The starting design was a 64-residue minibinder that laid its second helix across a mostly helical face of an Ltp family lipoprotein from the Terrabacteria group. All structures and effects on binding described here were computed, and none was tested experimentally.

Target sequence: MTVSQQNALRKAESYLDYQAFSRSGLIEQLEFEGFPTADASWAVDQLTVDWNEQAGKKADSYLEFQAFSRSGLIEQLEFEGFSTAEATWGVDNTPVDWNEQAAKKADSYLEFQSFSRSGLVDQLLFEGFTPEQAEYGASAVGL

Starting binder sequence: MSVSEQLAELRKNMAKVRKLLEKVDAAAKKEKSFALRQRARELKYMLKRMEKYEKWLEEKEAKQ

A model of the two together, with the target as the first chain:
Amino acid sequence: MTVSQQNALRKAESYLDYQAFSRSGLIEQLEFEGFPTADASWAVDQLTVDWNEQAGKKADSYLEFQAFSRSGLIEQLEFEGFSTAEATWGVDNTPVDWNEQAAKKADSYLEFQSFSRSGLVDQLLFEGFTPEQAEYGASAVGL
Amino acid sequence: MSVSEQLAELRKNMAKVRKLLEKVDAAAKKEKSFALRQRARELKYMLKRMEKYEKWLEEKEAKQ
Repeated sequence: MTVSQQNALRKAESYLDYQAFSRSGLIEQLEFEGFPTADASWAVDQLTVDWNEQAGKKADSYLEFQAFSRSGLIEQLEFEGFSTAEATWGVDNTPVDWNEQAAKKADSYLEFQSFSRSGLVDQLLFEGFTPEQAEYGASAVGL
Repeated sequence: MSVSEQLAELRKNMAKVRKLLEKVDAAAKKEKSFALRQRARELKYMLKRMEKYEKWLEEKEAKQ
């Protein structure tokens, strides 16, 4: 194990103490720090990391700051570099009330502008909520 | 606000986000800043969602 490999491994561990990462996202973060790709990839692959669990932790982090539909949260995790399988597992293993998420998203929209009920339902459908969740969200905010 | 007015406002905001992304992305590379890199990734994702919303509004307008 070279000094560069040791340092990449320590840095990768330090990042995981700070927040959740996808495998590719953590490699990219080490590359940004200046580690060669070979050292970054090697370091990340030495970790005993459950990438599904990382996806779940990242999902939790997103839900602390804004509301999501199920499909929208999966897409957010894919953007972070998680595979579709990892993102789907992570979201589905995070206990989420999707009706309450629709209500929270609806509330956020009403802070911004006025909506008819049908207009708000359309926005929630765009966000990826099911028709049932979108109707729930509109009802929950008094429309 | 009409769909047409929503599209115009969205496109104006998308242009602002594109300009900001160029500046933040360049600064992140120059300064090797973790925070600026994360900011650039957030702006890229925001722009991607705005483009998806633009498509949604265009389809809605075409059906009127």

At one end of that helix, the binder's Phe34 rested against the target's Tyr15 and Gln29, and Arg37 against the target's Phe32. Midway, binder Tyr45 met target Gln76 and Phe79. Farther along, binder Lys52, Tyr53 and Trp56 gathered around target Phe126. The binder's Arg49, Lys52 and Lys60 formed salt bridges with the target's Glu127, Glu75 and Asp122, respectively. Each step mutated the current lead, the best binder so far, and was judged against it.

The first step changed arginine 37 to valine, which was predicted to fall behind the starting design. Arginine's long side chain had lain against the target's Phe32, whereas the mutant could not be placed reliably on the target. Valine is short and branched, so it may have lacked the reach for that ring.

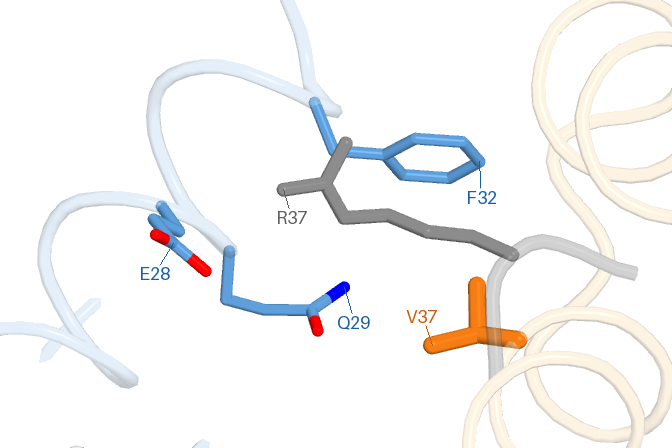
Arginine 37 to valine is shown near Glu28, Gln29 and Phe32, with the old side chain gray, the new one orange and the target's residues blue. The close-ups each come from a single predicted structure, whose polar contacts are dashed; the text goes by what most predictions agree on, which may be fewer bonds.

Tyrosine 53 to threonine gave a predicted loss in affinity. The tyrosine had hydrogen-bonded to the target's Gln123 and leaned on both Gln123 and Phe126. The mutant's binding arrangement was uncertain, but threonine, despite keeping a hydroxyl, was probably too short to cover the same surface.

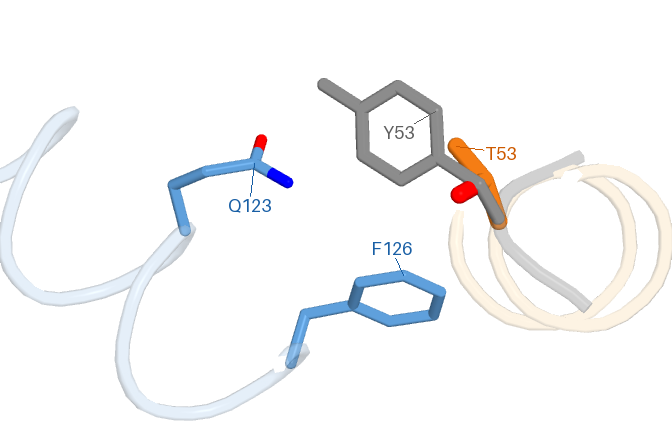
Tyrosine 53 to threonine is shown beside the target's Gln123 and Phe126.

Arginine 37 to proline, together with lysine 60 to arginine, was estimated to diminish binding. No dependable complex emerged to show what became of the contacts with the target's Phe32 and Asp122. Arginine preserves lysine's charge, while proline can disrupt a helix, making it the likelier culprit, though the pair was not separated.

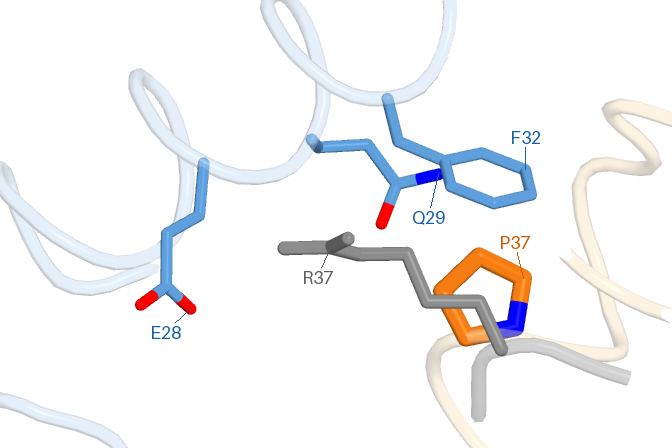
Arginine 37 to proline is shown with the target's Glu28, Gln29 and Phe32.

According to the prediction, arginine 41 to lysine made the binder no better or worse at holding the target. The arginine had only grazed the target's Glu28, Phe79 and Glu80, while lysine formed a salt bridge with Glu80. Exposed ion pairs compete with water, which may explain the lack of benefit. The mutation was not kept.

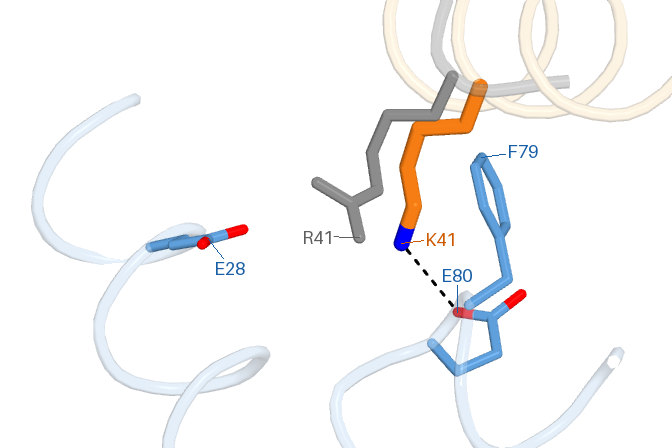
Arginine 41 to lysine is shown near the target's Glu28, Phe79 and Glu80.

The next step combined serine 33 to glycine, arginine 37 to leucine and arginine 41 to glutamine, and was expected to trail the current lead. Ser33, in a binder loop, had brushed the target's Phe32, and Arg37 had rested on it. The variant had no trustworthy placement. Losing positive charge near the target's glutamates, or loosening the loop, could have contributed.

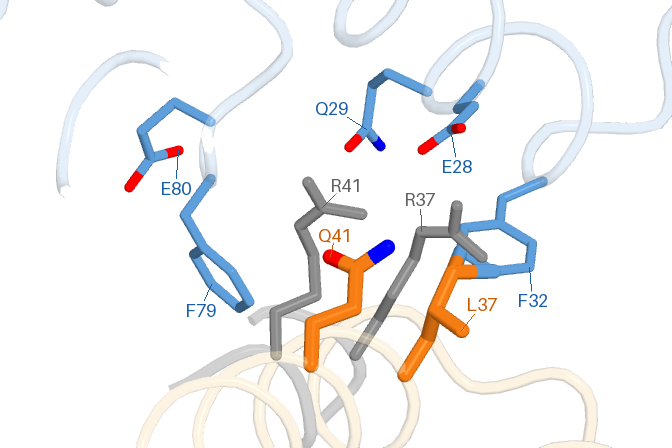
Arginine 37 to leucine and arginine 41 to glutamine are shown with the target's Glu28, Gln29, Phe32, Phe79 and Glu80.

Tyrosine 53 to glutamine left predicted affinity about unchanged and was not adopted. Glutamine gave up the contacts with the target's Gln123 but still lay against Phe126, while the binder's Phe34 picked up the target's Phe21. Set beside the threonine result, this suggested that reaching Phe126 mattered more than the hydrogen bond.

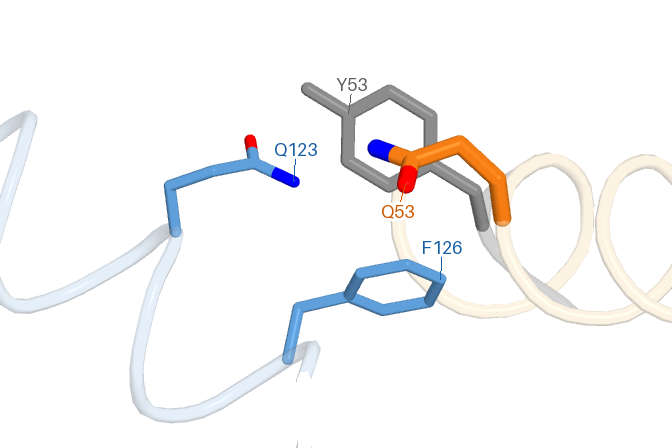
Tyrosine 53 to glutamine is shown beside the target's Gln123 and Phe126.

Serine 33 to threonine, arginine 49 to lysine and tryptophan 56 to methionine together weakened binding in the model. Arg49 had paired with the target's Glu127, and Trp56 had covered Phe126. Removing the broad tryptophan ring was a plausible cost, but with the variant's position unresolved, no single mutation could be blamed.

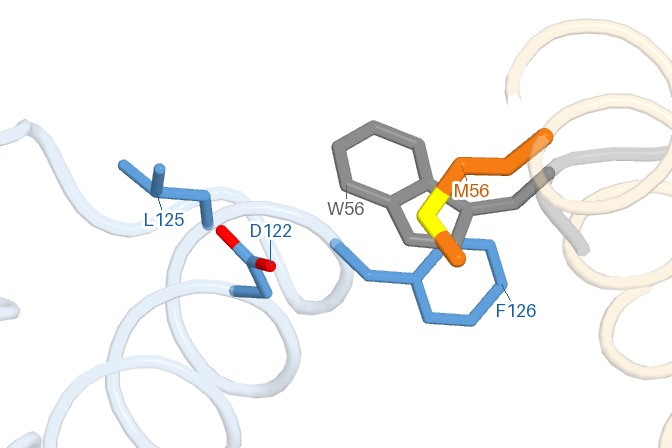
Tryptophan 56 to methionine is shown with the target's Asp122, Leu125 and Phe126.

Lysine 48 to tyrosine was predicted to make the binder better at holding the target. The lysine had made no lasting contact. Tyrosine hydrogen-bonded to the target's Glu75 and settled against Glu75 and Phe79, and the binder's Lys52 also nestled against Glu75. A ring tipped with a hydroxyl apparently suited this spot, where an aromatic residue neighbors an acidic one. This variant became the current lead.

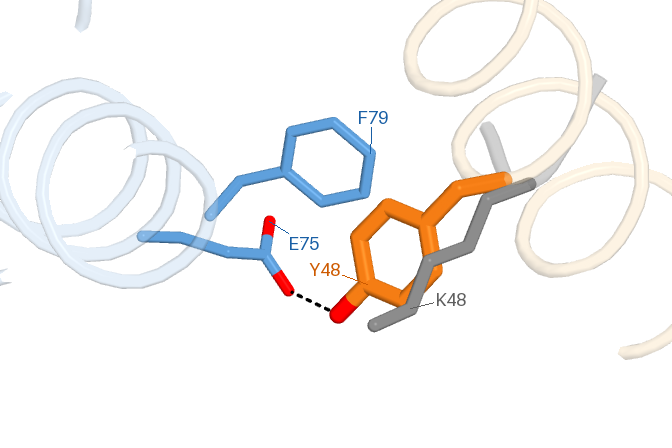
Lysine 48 to tyrosine is shown with the target's Glu75 and Phe79.

Lysine 52 to arginine came out behind the new lead in the prediction. Arginine kept the salt bridge and packing with the target's Glu75 but lost contact with Phe126, and the binder's Tyr53 stopped resting against Gln123. Charge alone was apparently insufficient, and the slimmer lysine seemed to fit better between Glu75 and Phe126.

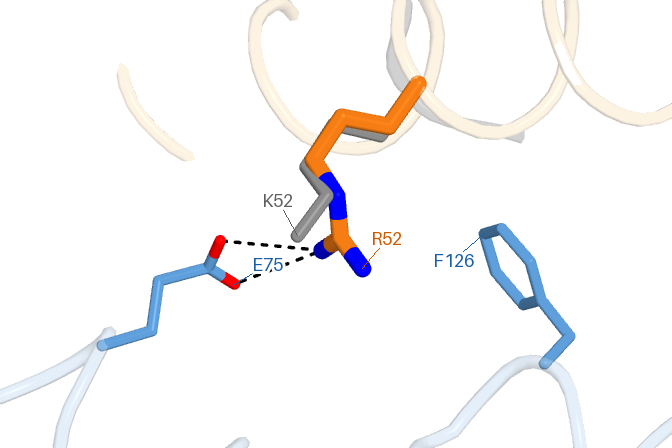
Lysine 52 to arginine is shown with the target's Glu75 and Phe126.

Serine 33 to isoleucine with arginine 37 to isoleucine brought a computed drop in affinity. In the current lead, Arg37 formed a salt bridge with the target's Glu28, hydrogen-bonded to Gln29 and lay along Gln29 and Phe32. Ile37 kept only Phe32, Ile33 found no steady partner, and the binder's Arg41 lost the bridge it had in this lead to target Glu80. The missing polar contacts offered a likely explanation.

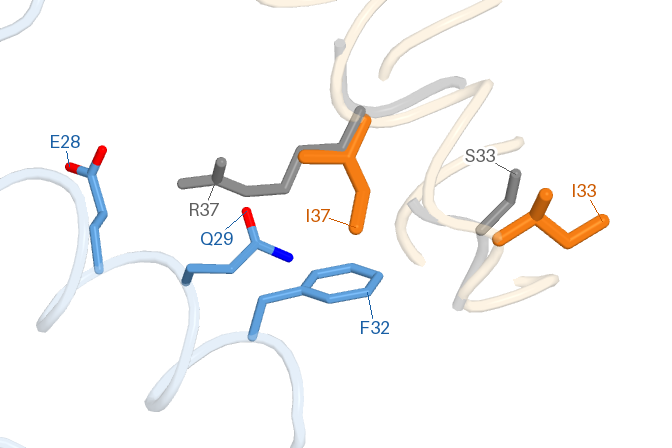
Arginine 37 to isoleucine and serine 33 to isoleucine are shown near the target's Glu28, Gln29 and Phe32.

Arginine 41 to asparagine, tyrosine 53 to asparagine and lysine 60 to tyrosine were estimated to reduce binding sharply. They removed the charges that paired with the target's Glu80 and Asp122, along with the ring that met Gln123 and Phe126. No convincing complex was obtained, and the damage may have accumulated along the helix.

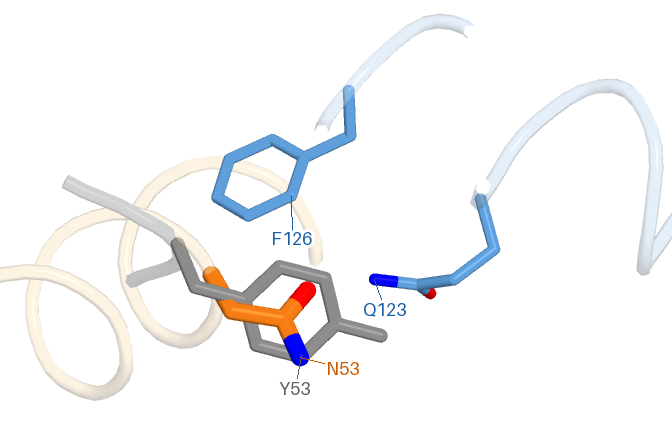
Tyrosine 53 to asparagine is shown beside the target's Gln123 and Phe126.

Tyrosine 45 to asparagine plus tryptophan 56 to glutamine left the binder with a poorer predicted hold. Tyr45 had lain against the target's Gln76 and Phe79, and Trp56 against Asp122 and Phe126. Where this variant sat was unclear, but smaller polar amides would be expected to cover the target's phenylalanines less well.

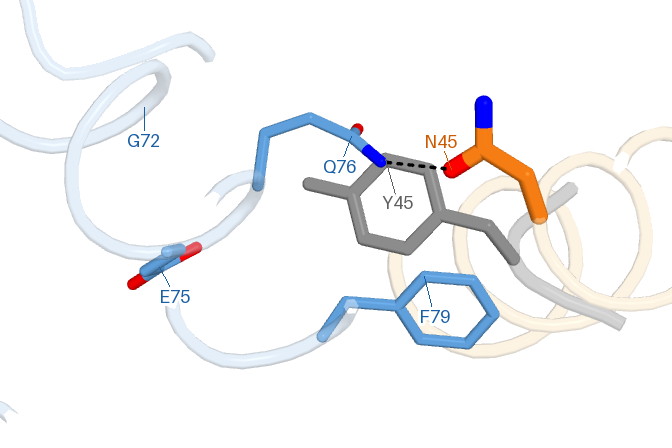
Tyrosine 45 to asparagine is shown with the target's Gly72, Glu75, Gln76 and Phe79.

Arginine 37 to tryptophan was forecast to rank below the current lead. Tryptophan retained the target's Phe32 but lost Glu28 and Gln29. The binder's Tyr45 gained a hydrogen bond to target Gln76, while its Phe34 lost contact with target Tyr18. Since both a small and a large hydrophobic replacement had done worse on their own, position 37 seemed to need arginine's polar tip as well as its length.

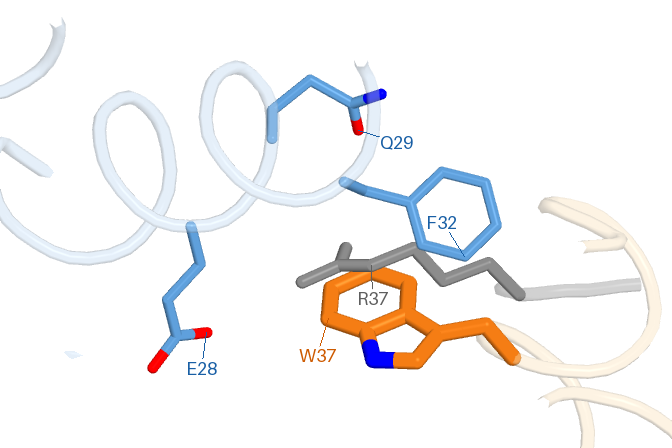
Arginine 37 to tryptophan is shown with the target's Glu28, Gln29 and Phe32.

Arginine 37 to glutamine, arginine 41 to tyrosine and lysine 44 to phenylalanine produced a large predicted loss in affinity. The arginines had bridged to the target's Glu28 and Glu80, and Lys44 had rested against Phe79. The model could not settle on a placement. Stripping so much positive charge from a helix facing an acidic surface may have been responsible.

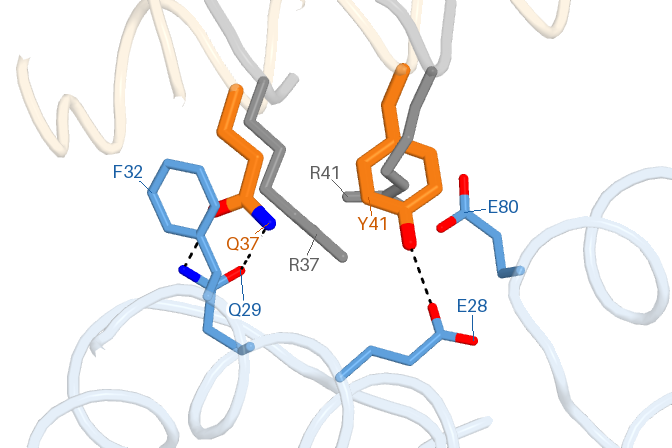
Arginine 37 to glutamine and arginine 41 to tyrosine are shown with the target's Glu28, Gln29, Phe32 and Glu80.

Tyrosine 45 to tryptophan with arginine 49 to valine boosted binding, by the model's estimate. Trp45 kept the target's Gln76 and Phe79, extended to Glu75 and hydrogen-bonded to Gln76. Val49 gave up arginine's salt bridges with Glu75 and Glu127 and instead touched Phe126, while the binder's Trp56 traded target Asp122 for Leu125. Added nonpolar contact appeared to outweigh the lost ion pairs, though neither mutation was tried alone. Both were carried forward.

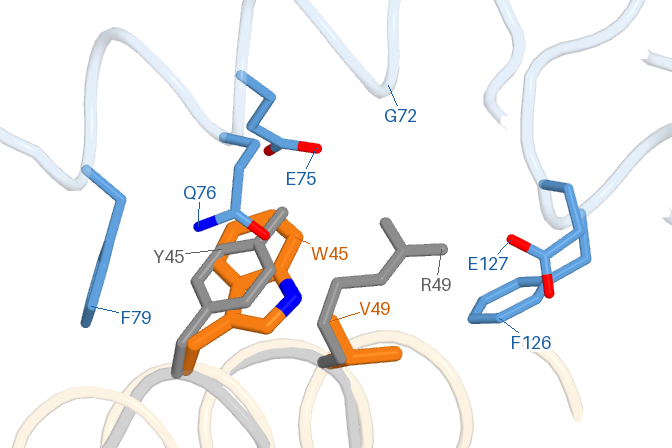
Tyrosine 45 to tryptophan and arginine 49 to valine are shown with the target's Gly72, Glu75, Gln76, Phe79, Phe126 and Glu127.

Arginine 41 to asparagine, valine 49 to leucine and tyrosine 53 to aspartate made the binder far worse at holding the target, according to the prediction. Arg41 had been marginal in this lead, but Val49 and Tyr53 had both met the target's Phe126. The new arrangement could not be established. Aspartate was a reasonable suspect, being short and negative near the target's Glu127, although leucine might also have crowded the site.

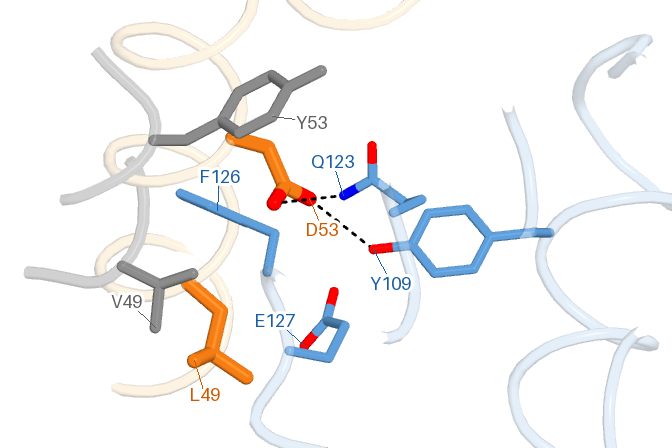
Tyrosine 53 to aspartate and valine 49 to leucine are shown with the target's Tyr109, Gln123, Phe126 and Glu127.

Leucine 10 to asparagine, alanine 35 to proline and arginine 41 to leucine were predicted to move ahead of the current lead. Position 10, in the first helix, and position 35, near the start of the second, made no stable target contact before or after. Leu41 only skimmed the target's Phe79, as arginine had skimmed Phe79 and Glu80. The contacts did not explain the gain, and all three mutations were kept.

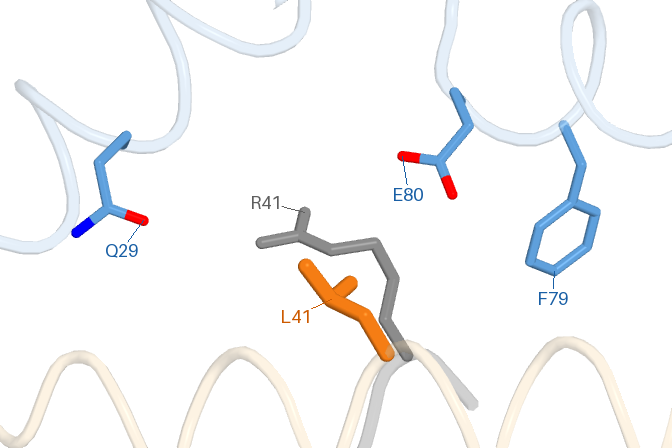
Arginine 41 to leucine is shown near the target's Gln29, Phe79 and Glu80.

Alanine 27 to lysine made essentially no difference to computed affinity. Neither side chain engaged the target from this position in the first helix, so the added charge presumably had no partner. The current lead stayed as it was.

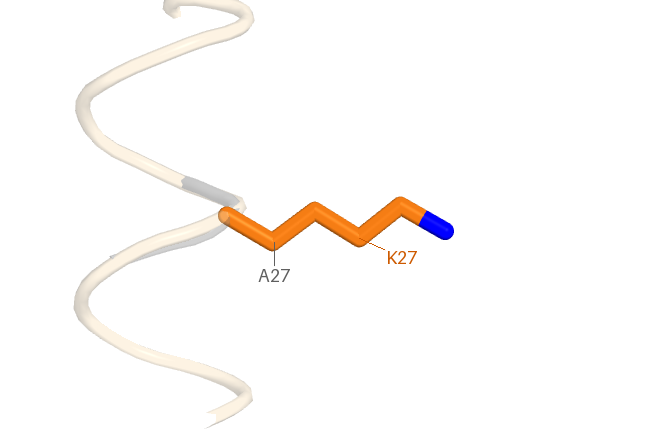
Alanine 27 to lysine is shown, with no target residue near enough to draw.

The best design therefore carried Asn10, Pro35, Leu41, Trp45, Tyr48 and Val49. It was predicted to bind far better than the starting design, with a confidently modeled interface.

Final binder sequence: MSVSEQLAENRKNMAKVRKLLEKVDAAAKKEKSFPLRQRALELKWMLYVMEKYEKWLEEKEAKQ

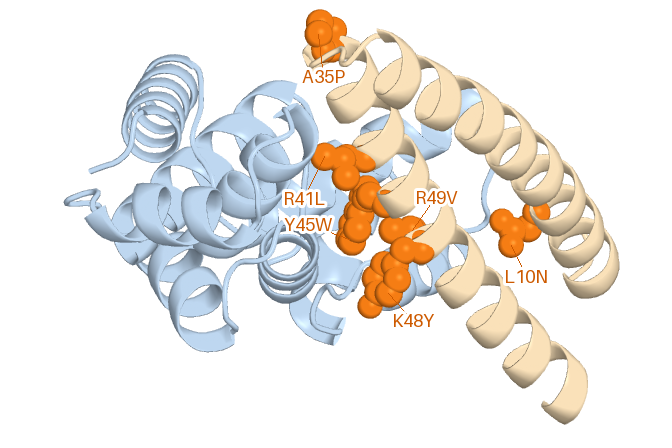
The final complex is shown with the target pale blue, the binder pale orange and the side chains that differ from the start as orange spheres.

Overall, the predictions favored a helix that covered the target's Phe32, Phe79 and Phe126 while satisfying their polar neighbors. Near Phe32, they favored arginine at binder position 37, which also hydrogen-bonded to Gln29. Binder Ala28 and Phe34, never varied, completed that end, with Phe34 against the target's Tyr15, Tyr18, Phe21 and Gln29. Around target Phe79, they favored aromatic side chains able to hydrogen-bond, Trp45 to Gln76 and Tyr48 to Glu75, with binder Lys44 alongside.

Around target Phe126, the preferred set was a small hydrophobic valine at 49, lysine at 52 reaching Glu75, tyrosine or the similarly performing glutamine at 53, and tryptophan at 56, with Lys60 pairing with target Asp122. Support for positions 44, 45, 49, 56 and 60 came only from combined mutations, and position 41 did not appear to need a charge. The predictions argued against hydrophobic replacements at 37, arginine at 52, short side chains at 53, and removing several aromatic or charged contacts at once.